Let us begin with the surface that the binder covers. On our target, p53 and DNA damage-regulated protein 1 from Entelegynae, it consists of strands rich in aromatic and other hydrophobic side chains, a short loop joining them, and neighbouring helices that mix nonpolar and charged residues.

Here is the target: MAQDPKACLNYLSKLEEVAQDILIDKEQIINYSRRSNALREAKRALQEDLRKDAPNSKTWMCFGNMFIKCPKTKALAIVEKDQALIEEEINTLRNNLKPKVDNMRNLEGKPESKFNLKPLSKDEVNAMKKILYTV

And here is the starting design, a 67-residue minibinder: SPRKLSEGIWQGPNGETVFLRNDYMAEVLLNSPDADDADLEVFVADPDAPSMEEQLRQFEAWERSQQ

Backbone model:
Amino acid sequence: MAQDPKACLNYLSKLEEVAQDILIDKEQIINYSRRSNALREAKRALQEDLRKDAPNSKTWMCFGNMFIKCPKTKALAIVEKDQALIEEEINTLRNNLKPKVDNMRNLEGKPESKFNLKPLSKDEVNAMKKILYTV
Amino acid sequence: SPRKLSEGIWQGPNGETVFLRNDYMAEVLLNSPDADDADLEVFVADPDAPSMEEQLRQFEAWERSQQ
């Protein structure tokens, strides 16, 4: 019983490419979300400090390897702007992720997914499930 | 390949949270029309420092030396 091995290899190569693209986007969403959470903590701390401290009190901001001392009101404005930009980037990534996940599901449903040069291992199946069902 | 996210946030020596948004936000702050270069306090950590923890160590040592 002959199979078309070039079609199977093309399918596997495309599946790997789509899966890697999805994983990259998911990792970037996680990193942005982590940063957004840290900015939320900083926003809360700066707001509390501004209620308690004298007007015009200053704090250190760190940019790369540069530390700059600036008023807490300016620091809060920078934090709020950065948080808004990061939330916008997260939303963009999630919206772009939806069609990529749909494309991978379509690839799984194609007849080539049933041509089998080698069964998927349990680890490979679990990795694909995580790509499809987390985020 | 995946874009490495910059760390924007670290805790300062007095427990306050300090934000890091790479050179773009530093450029915005330093080029602000309200900025007065004579009034800005700036410390520059070793650009070759291997981690944020090492940069923070350098900052803390520098700040202690300013007392």
């Amino acid at each position: 019983m002959a199979q078309d091995p070039k079609a199977c290899l093309n399918y596997l190569s495309k599946l790997e490419e789509v899966a890697q693209d999805i994983l990259i986007d998911k990792e970037q969403i996680i990193n942005y979300s982590r940063r957004s959470n840290a900015l939320r903590e900083a926003k809360r701390a700066l707001q509390e400090d501004l209620r308690k401290d004298a007007p015009n009190s200053k704090t250190w901001m760190c940019f790369g390897n540069m530390f700059i001392k600036c008023p807490k009101t300016k620091a809060l404005a920078i934090v709020e702007k950065d948080q808004a930009l990061i939330e916008e980037e997260i939303n963009t990534l999630r919206n772009n992720l939806k069609p990529k996940v749909d494309n991978m599901r379509n690839l799984e449903g194609k007849p080539e997914s049933k041509f089998n040069l080698k069964p998927l291992s349990k680890d490979e199946v679990n990795a694909m499930k995580k790509i499809l069902y987390t985020v | 390949s995946p874009r490495k996210l910059s760390e924007g946030i670290w805790q300062g020596p007095n427990g306050e949270t300090v934000f890091l948004r790479n050179d773009y936000m530093a450029e915005v702050l330093l080029n602000s029309p309200d900025a007065d270069d004579a009034d800005l306090e700036v410390f520059v950590a070793d650009p070759d420092a291997p981690s944020m923890e090492e940069q923070l160590r350098q900052f803390e040592a520098w700040e202690r030396s300013q007392q």

Every structure and binding outcome we discuss is computed, not measured. We compare each mutant with the reference, meaning the best design so far, which at first is the starting design.

## Ser32Asp

Here we examine Ser32Asp, and predicted binding is essentially unaffected. This loop serine hydrogen-bonds to the target's Lys74, and aspartate makes a salt bridge to the same lysine. One polar link seems about as useful as the other, so we keep serine.

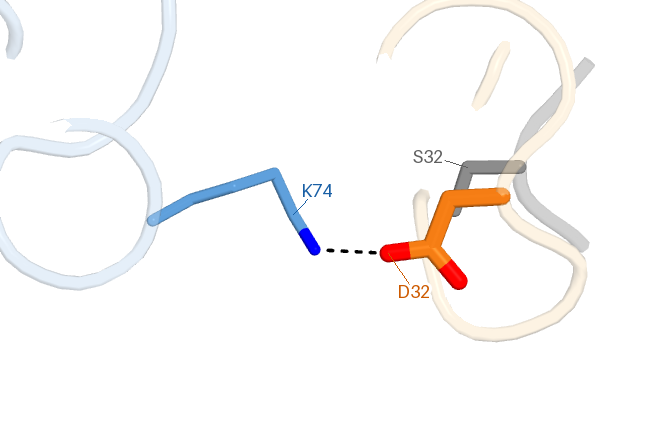
Ser32Asp beside target Lys74, with the old side chain gray, the new one orange and the target's residues blue. Each close-up shows one of several predicted models, with close polar atoms joined by dashes; some don't hold up in repeat predictions, and the text doesn't count them.

## Val44Ile

For Val44Ile, the model expects binding to hold. In the binder's fourth strand, either side chain only grazes target Asn65 and Met66. The pose shifts, bringing binder Ile9 against target Glu41 and Ala42 and adding a backbone hydrogen bond between binder Thr17 and target Thr59, but with no net benefit.

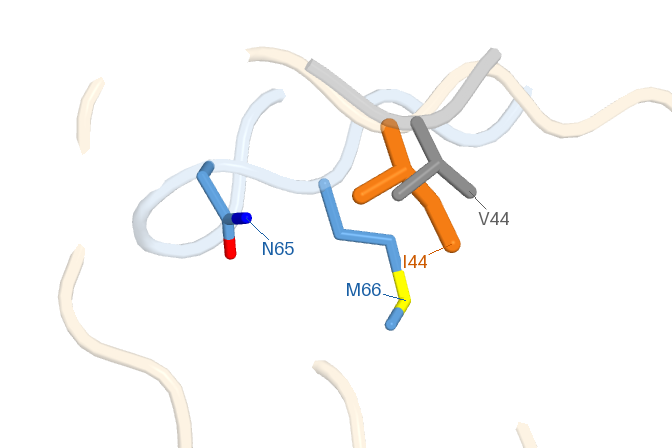
Val44Ile with target Asn65 and Met66.

## Val42Leu

On this prediction, Val42Leu would make binding little different. Both residues rest against target Met66 from the fourth strand, and binder Asp39 picks up a contact with target Pro71. There appears to be room for a slightly larger branched side chain, but no reward for it.

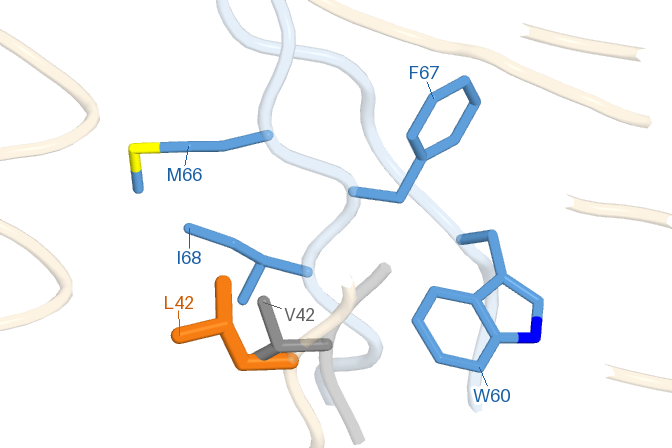
Val42Leu among target Trp60, Met66, Phe67 and Ile68.

## Phe19Val

With Phe19Val, computed affinity holds. The phenylalanine, in the third strand, lies against target Leu39. With valine the binder shifts, and this position meets target Ala42 and pairs its backbone with target Cys62. The new contacts may make up for the missing ring.

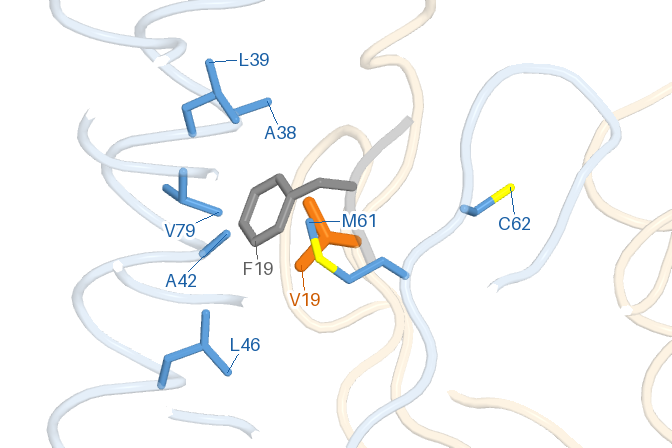
Phe19Val with nearby target residues, including Leu39, Ala42 and Cys62.

## Ala45Ile

Here we consider Ala45Ile, which diminishes predicted binding. The alanine, in the loop after the fourth strand, nestles against target Asn65 and hydrogen-bonds to it through the backbone. With isoleucine the model cannot place the binder reliably, perhaps because the added bulk obstructs that close approach.

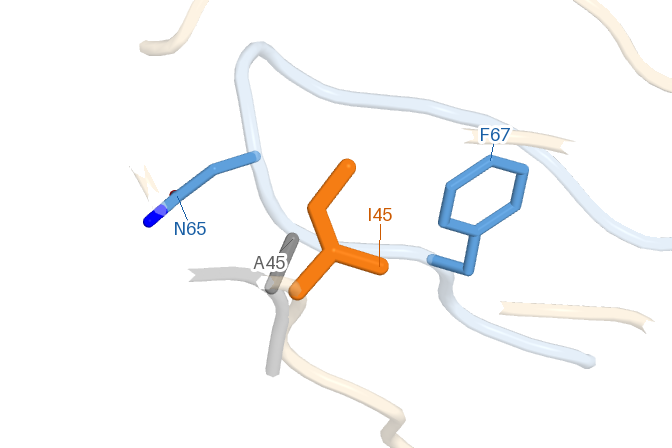
Ala45Ile beside target Asn65 and Phe67.

## Ala45His

For Ala45His, the model expects binding to fall. Alanine's close fit with target Asn65 gives way to an uncertain pose. Histidine can form hydrogen bonds, yet it loses ground as isoleucine does, suggesting a problem of size more than polarity.

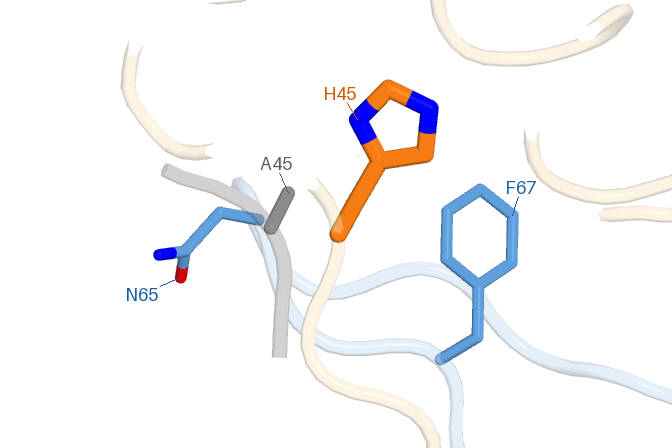
Ala45His beside target Asn65 and Phe67.

## Val42Met

On this prediction, Val42Met would make binding weaker. Valine sits against target Met66, whereas the mutant has no dependable pose to inspect. Since leucine is tolerated, size alone is an unlikely cause; methionine's longer, more flexible chain may support this strand less well.

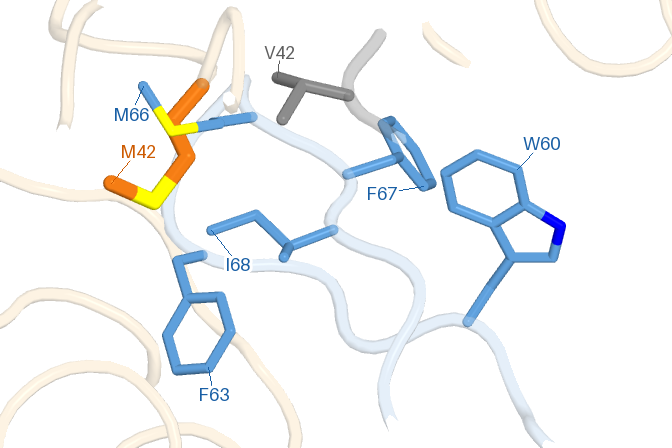
Val42Met, with the designs overlaid, near target Trp60, Met66 and Ile68.

## Phe43Met

As a result of Phe43Met, modelled affinity decreases. This fourth-strand phenylalanine pairs its backbone with target Phe67 and presses against that residue too. Methionine leaves the binder's placement in doubt, so a flexible hydrophobic chain may be a poor substitute for a flat ring.

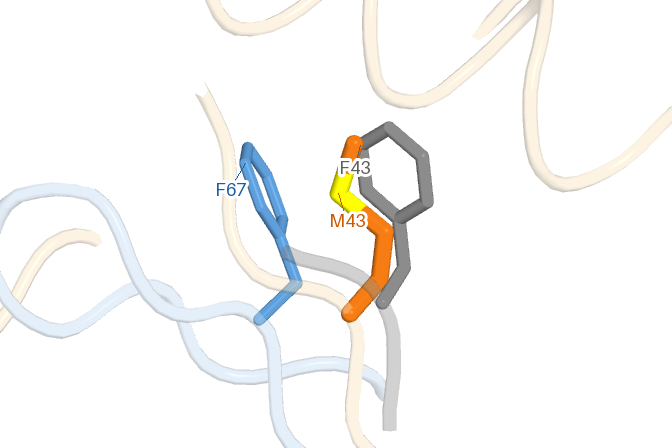
Phe43Met next to target Phe67.

## Phe43Ile

Here we look at Phe43Ile, and predicted binding is diminished. Isoleucine generally suits strands, yet the pairing with target Phe67 can no longer be modelled with confidence. Taken with methionine, this suggests that the aromatic ring itself matters.

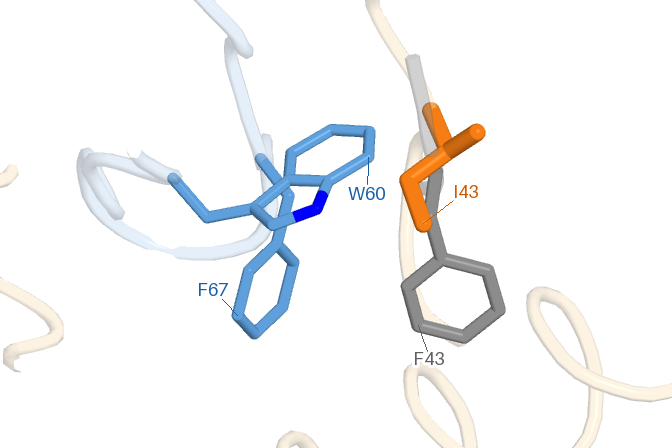
Phe43Ile with target Trp60 and Phe67.

## Phe59Tyr

For Phe59Tyr, the model expects binding to drop. From the binder's third helix, phenylalanine leans on target Trp60 and Phe67. Tyrosine adds only a hydroxyl, but no convincing complex emerges. Burying a polar group among those rings may be costly.

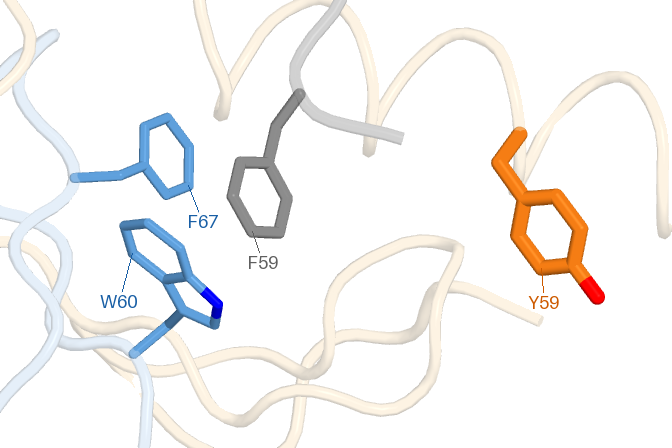
Phe59Tyr, with the designs overlaid, beside target Trp60 and Phe67.

## Thr17Val

On this prediction, Thr17Val would leave binding much the same. The third-strand threonine has no lasting contact with the target, and the similarly sized valine merely brushes target Thr59 and Trp60. Binder Arg21 loses its salt bridge to target Asp82, with no evident net cost.

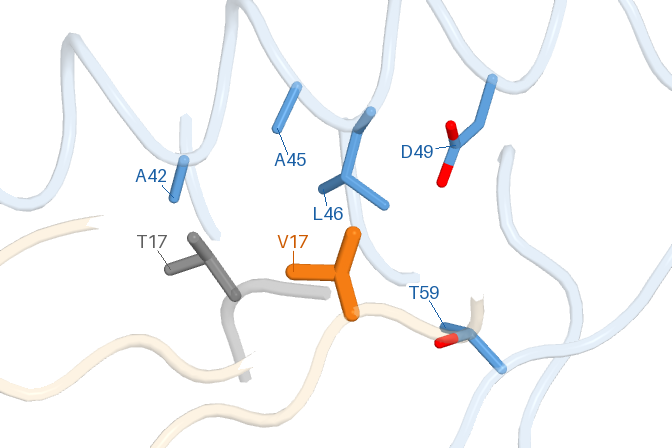
Thr17Val with target Ala42, Ala45, Leu46, Asp49 and Thr59.

## Met52Val

After Met52Val, computed affinity holds steady. Methionine reaches from the third helix to target Cys62, while the shorter valine finds no consistent partner. Either that contact matters little, or a new one between binder Ile9 and target Ala42 offsets its loss.

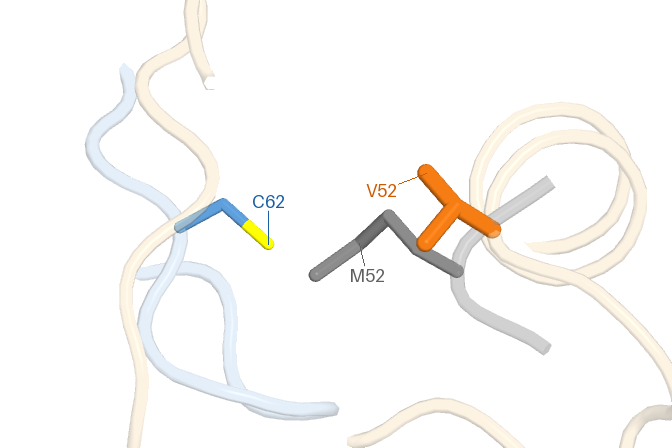
Met52Val with target Cys62.

## Ala45Asn

Here we examine Ala45Asn, which reduces predicted binding. In place of alanine's backbone bonds to target Asn65, we again get an unreliable pose. Aliphatic, aromatic and amide replacements have now all fared worse, and what they share is being larger than alanine.

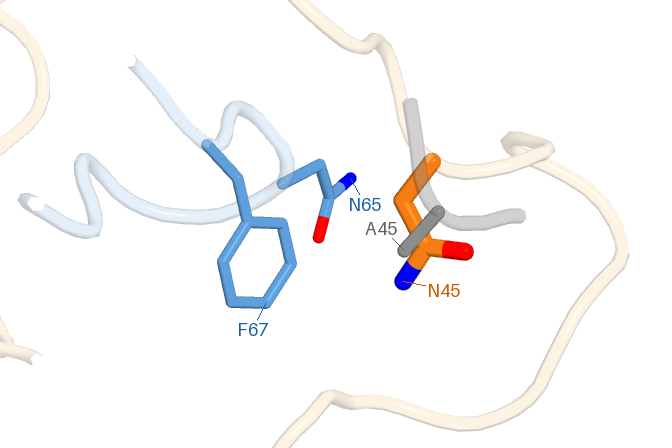
Ala45Asn beside target Asn65 and Phe67.

## Glu41Tyr

For Glu41Tyr, the model expects binding to fall. The binder's glutamate, in the fourth strand, lies along target Trp60 and Lys69 and pairs with the lysine's backbone. The mutant cannot be positioned with any certainty. Tyrosine may crowd this spot, and it also removes a negative charge beside a positive one.

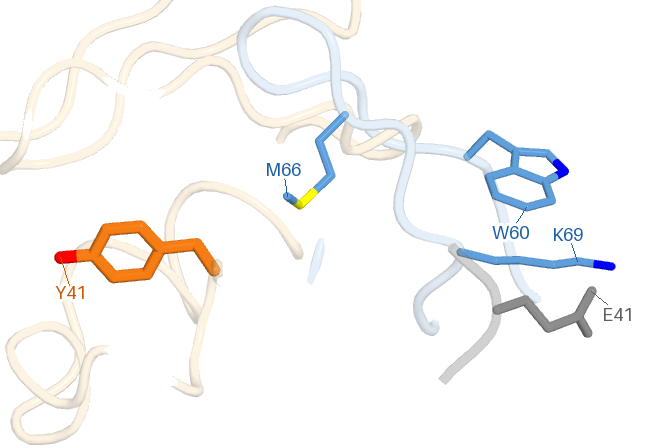
Glu41Tyr, with the designs overlaid, near target Trp60, Met66 and Lys69.

## Thr17Lys

On this prediction, Thr17Lys would make binding stronger. Where threonine has no stable partner, lysine forms a salt bridge with target Asp49. Length and positive charge, both missing from the valine we saw here, are the likely reasons.

Other contacts appear as well: binder Ile9 meets target Ala42, binder Val18 meets target Phe67, and binder Arg21 pairs its backbone with target Cys62. This mutant takes over from the starting design as the reference.

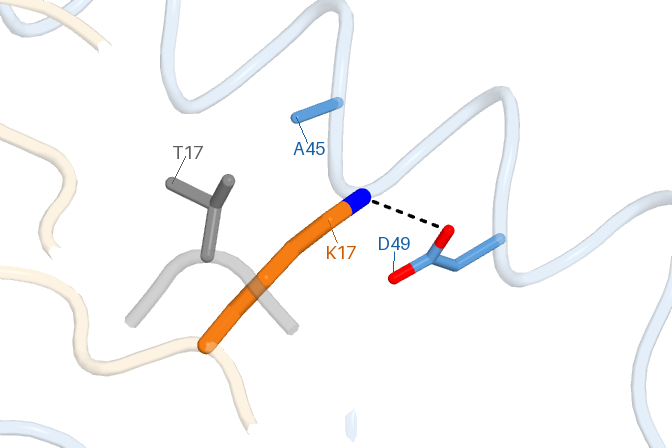
Thr17Lys, with the designs overlaid, beside target Ala45 and Asp49.

## Val44Leu

With Val44Leu, modelled affinity holds. Leucine settles against target Met66, which valine only skims. Meanwhile, target Asp82 trades a hydrogen bond with binder Asn22 for one with binder Tyr24. As with isoleucine, the extra carbon brings no clear advantage, so valine stays.

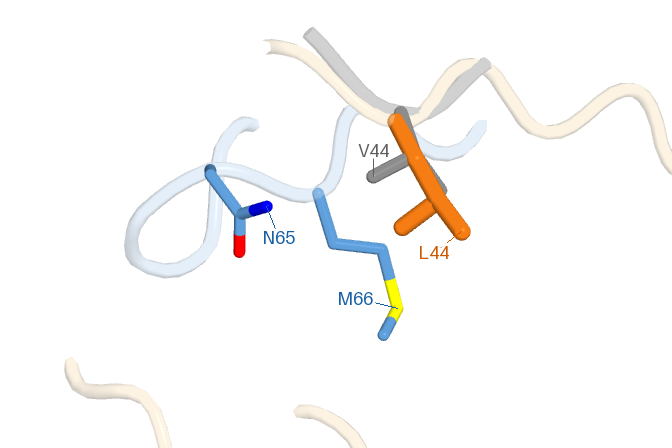
Val44Leu with target Asn65 and Met66.

## Arg21Ala

Here we consider Arg21Ala, and predicted binding is greatly enhanced. In the reference, this loop arginine lies against target Met61, Phe63 and Val79, a greasy setting for a charge. In the starting design it is also near the target's like-charged Arg35. Alanine gives up the packing but keeps the backbone bond to target Cys62, so the gain plausibly comes from shedding awkward bulk and charge.

Nearby, binder Asp23 exchanges a hydrogen bond to the backbone of target Gly64 for contact with target Phe63, and binder Tyr24 meets target Lys81 and Asp82. Binder Leu29 and Leu40 lose touch with target Phe63 and Cys70, respectively. We carry Ala21 forward with Lys17 as the new reference.

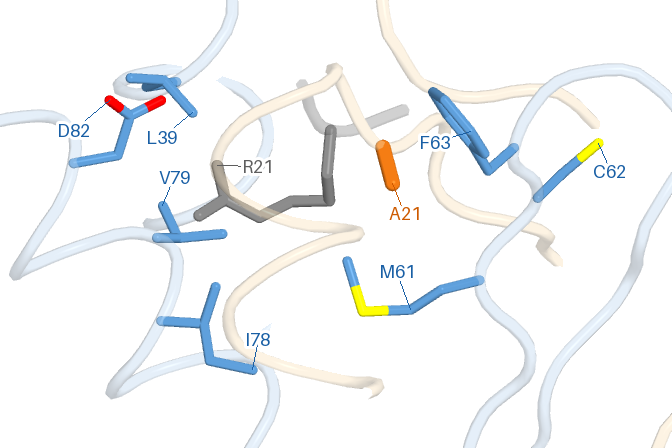
Arg21Ala among target residues including Met61, Cys62, Phe63, Val79 and Asp82.

## Asn22Ser

For Asn22Ser, the model expects binding to rise. The loop asparagine hydrogen-bonds to target Asp82. Serine does too, while adding a backbone bond to that aspartate and a hydrogen bond to target Arg35. Its short side chain may let the loop draw closer to this charged pair.

Binder Glu16 and Ala21 gain contacts with target Trp60 and Phe63, respectively. Binder Asp23 returns from target Phe63 to Gly64, and binder Tyr24 gives up its recent packing. With Ser22 added, this mutant becomes the reference.

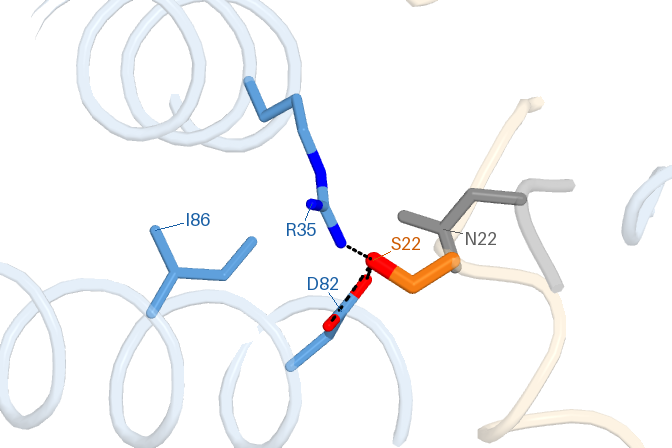
Asn22Ser with target Arg35, Asp82 and Ile86.

## Leu30Phe

On this prediction, Leu30Phe would make no real difference to binding. From the first helix, leucine touches target Ile68, and the larger ring reaches target Met66 as well. However, binder Asp23 loses its hydrogen bond to target Gly64, and binder Glu41 its salt bridge to target Lys69. These changes may cancel, and we keep leucine.

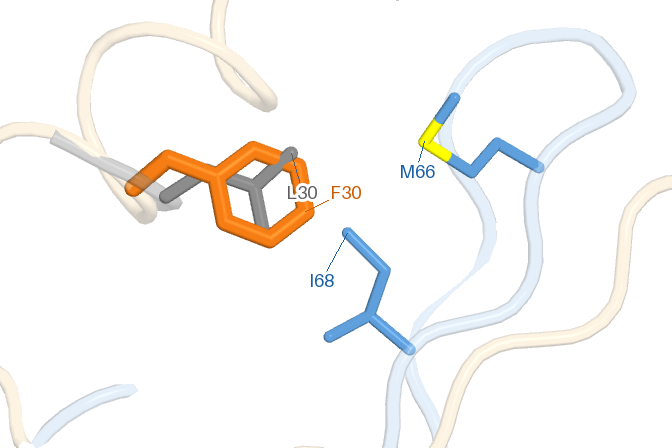
Leu30Phe beside target Met66 and Ile68.

## What the predictions favor

Our best design carries Thr17Lys, Arg21Ala and Asn22Ser. It is predicted to bind far better than the starting design, with a confidently modelled interface.

Here is its sequence: SPRKLSEGIWQGPNGEKVFLASDYMAEVLLNSPDADDADLEVFVADPDAPSMEEQLRQFEAWERSQQ

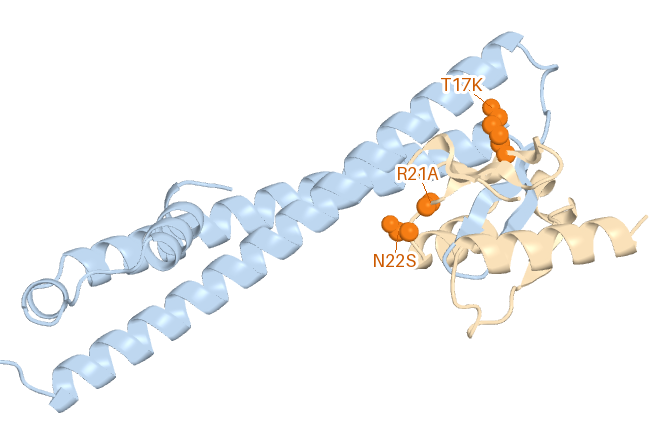
The whole final complex, with the target pale blue, the binder pale orange, and the side chains from Thr17Lys, Arg21Ala and Asn22Ser as orange spheres.

So what does this target want? The predictions favor backbone pairing along its strands and their connecting loop. Binder positions 19 and 21 engage the target stretch from Trp60 to Cys62, while binder positions 41, 43 and 45 pair with target Lys69, Phe67 and Asn65. Hydrophobic packing surrounds these bonds, with binder Phe43 and Phe59 against target Phe67, and binder Met25 and Leu29 over target Phe63 and Ile78.

For the binder's side chains, the predictions favor small alanines at 21 and 45, glutamate at 41, valine or leucine at 42, and phenylalanine at 43 and 59. Facing the target's helices, they favor well-matched polar groups: a lysine at 17 to reach target Asp49, and a serine at 22 to link target Arg35 and Asp82. Binder positions 19, 30, 32, 44 and 52 tolerate the replacements tried, a reminder that an added contact need not improve a design.

What they disfavor is arginine at 21, larger residues at 45, tyrosine at 41 or 59, methionine at 42, and loss of the aromatic ring at 43.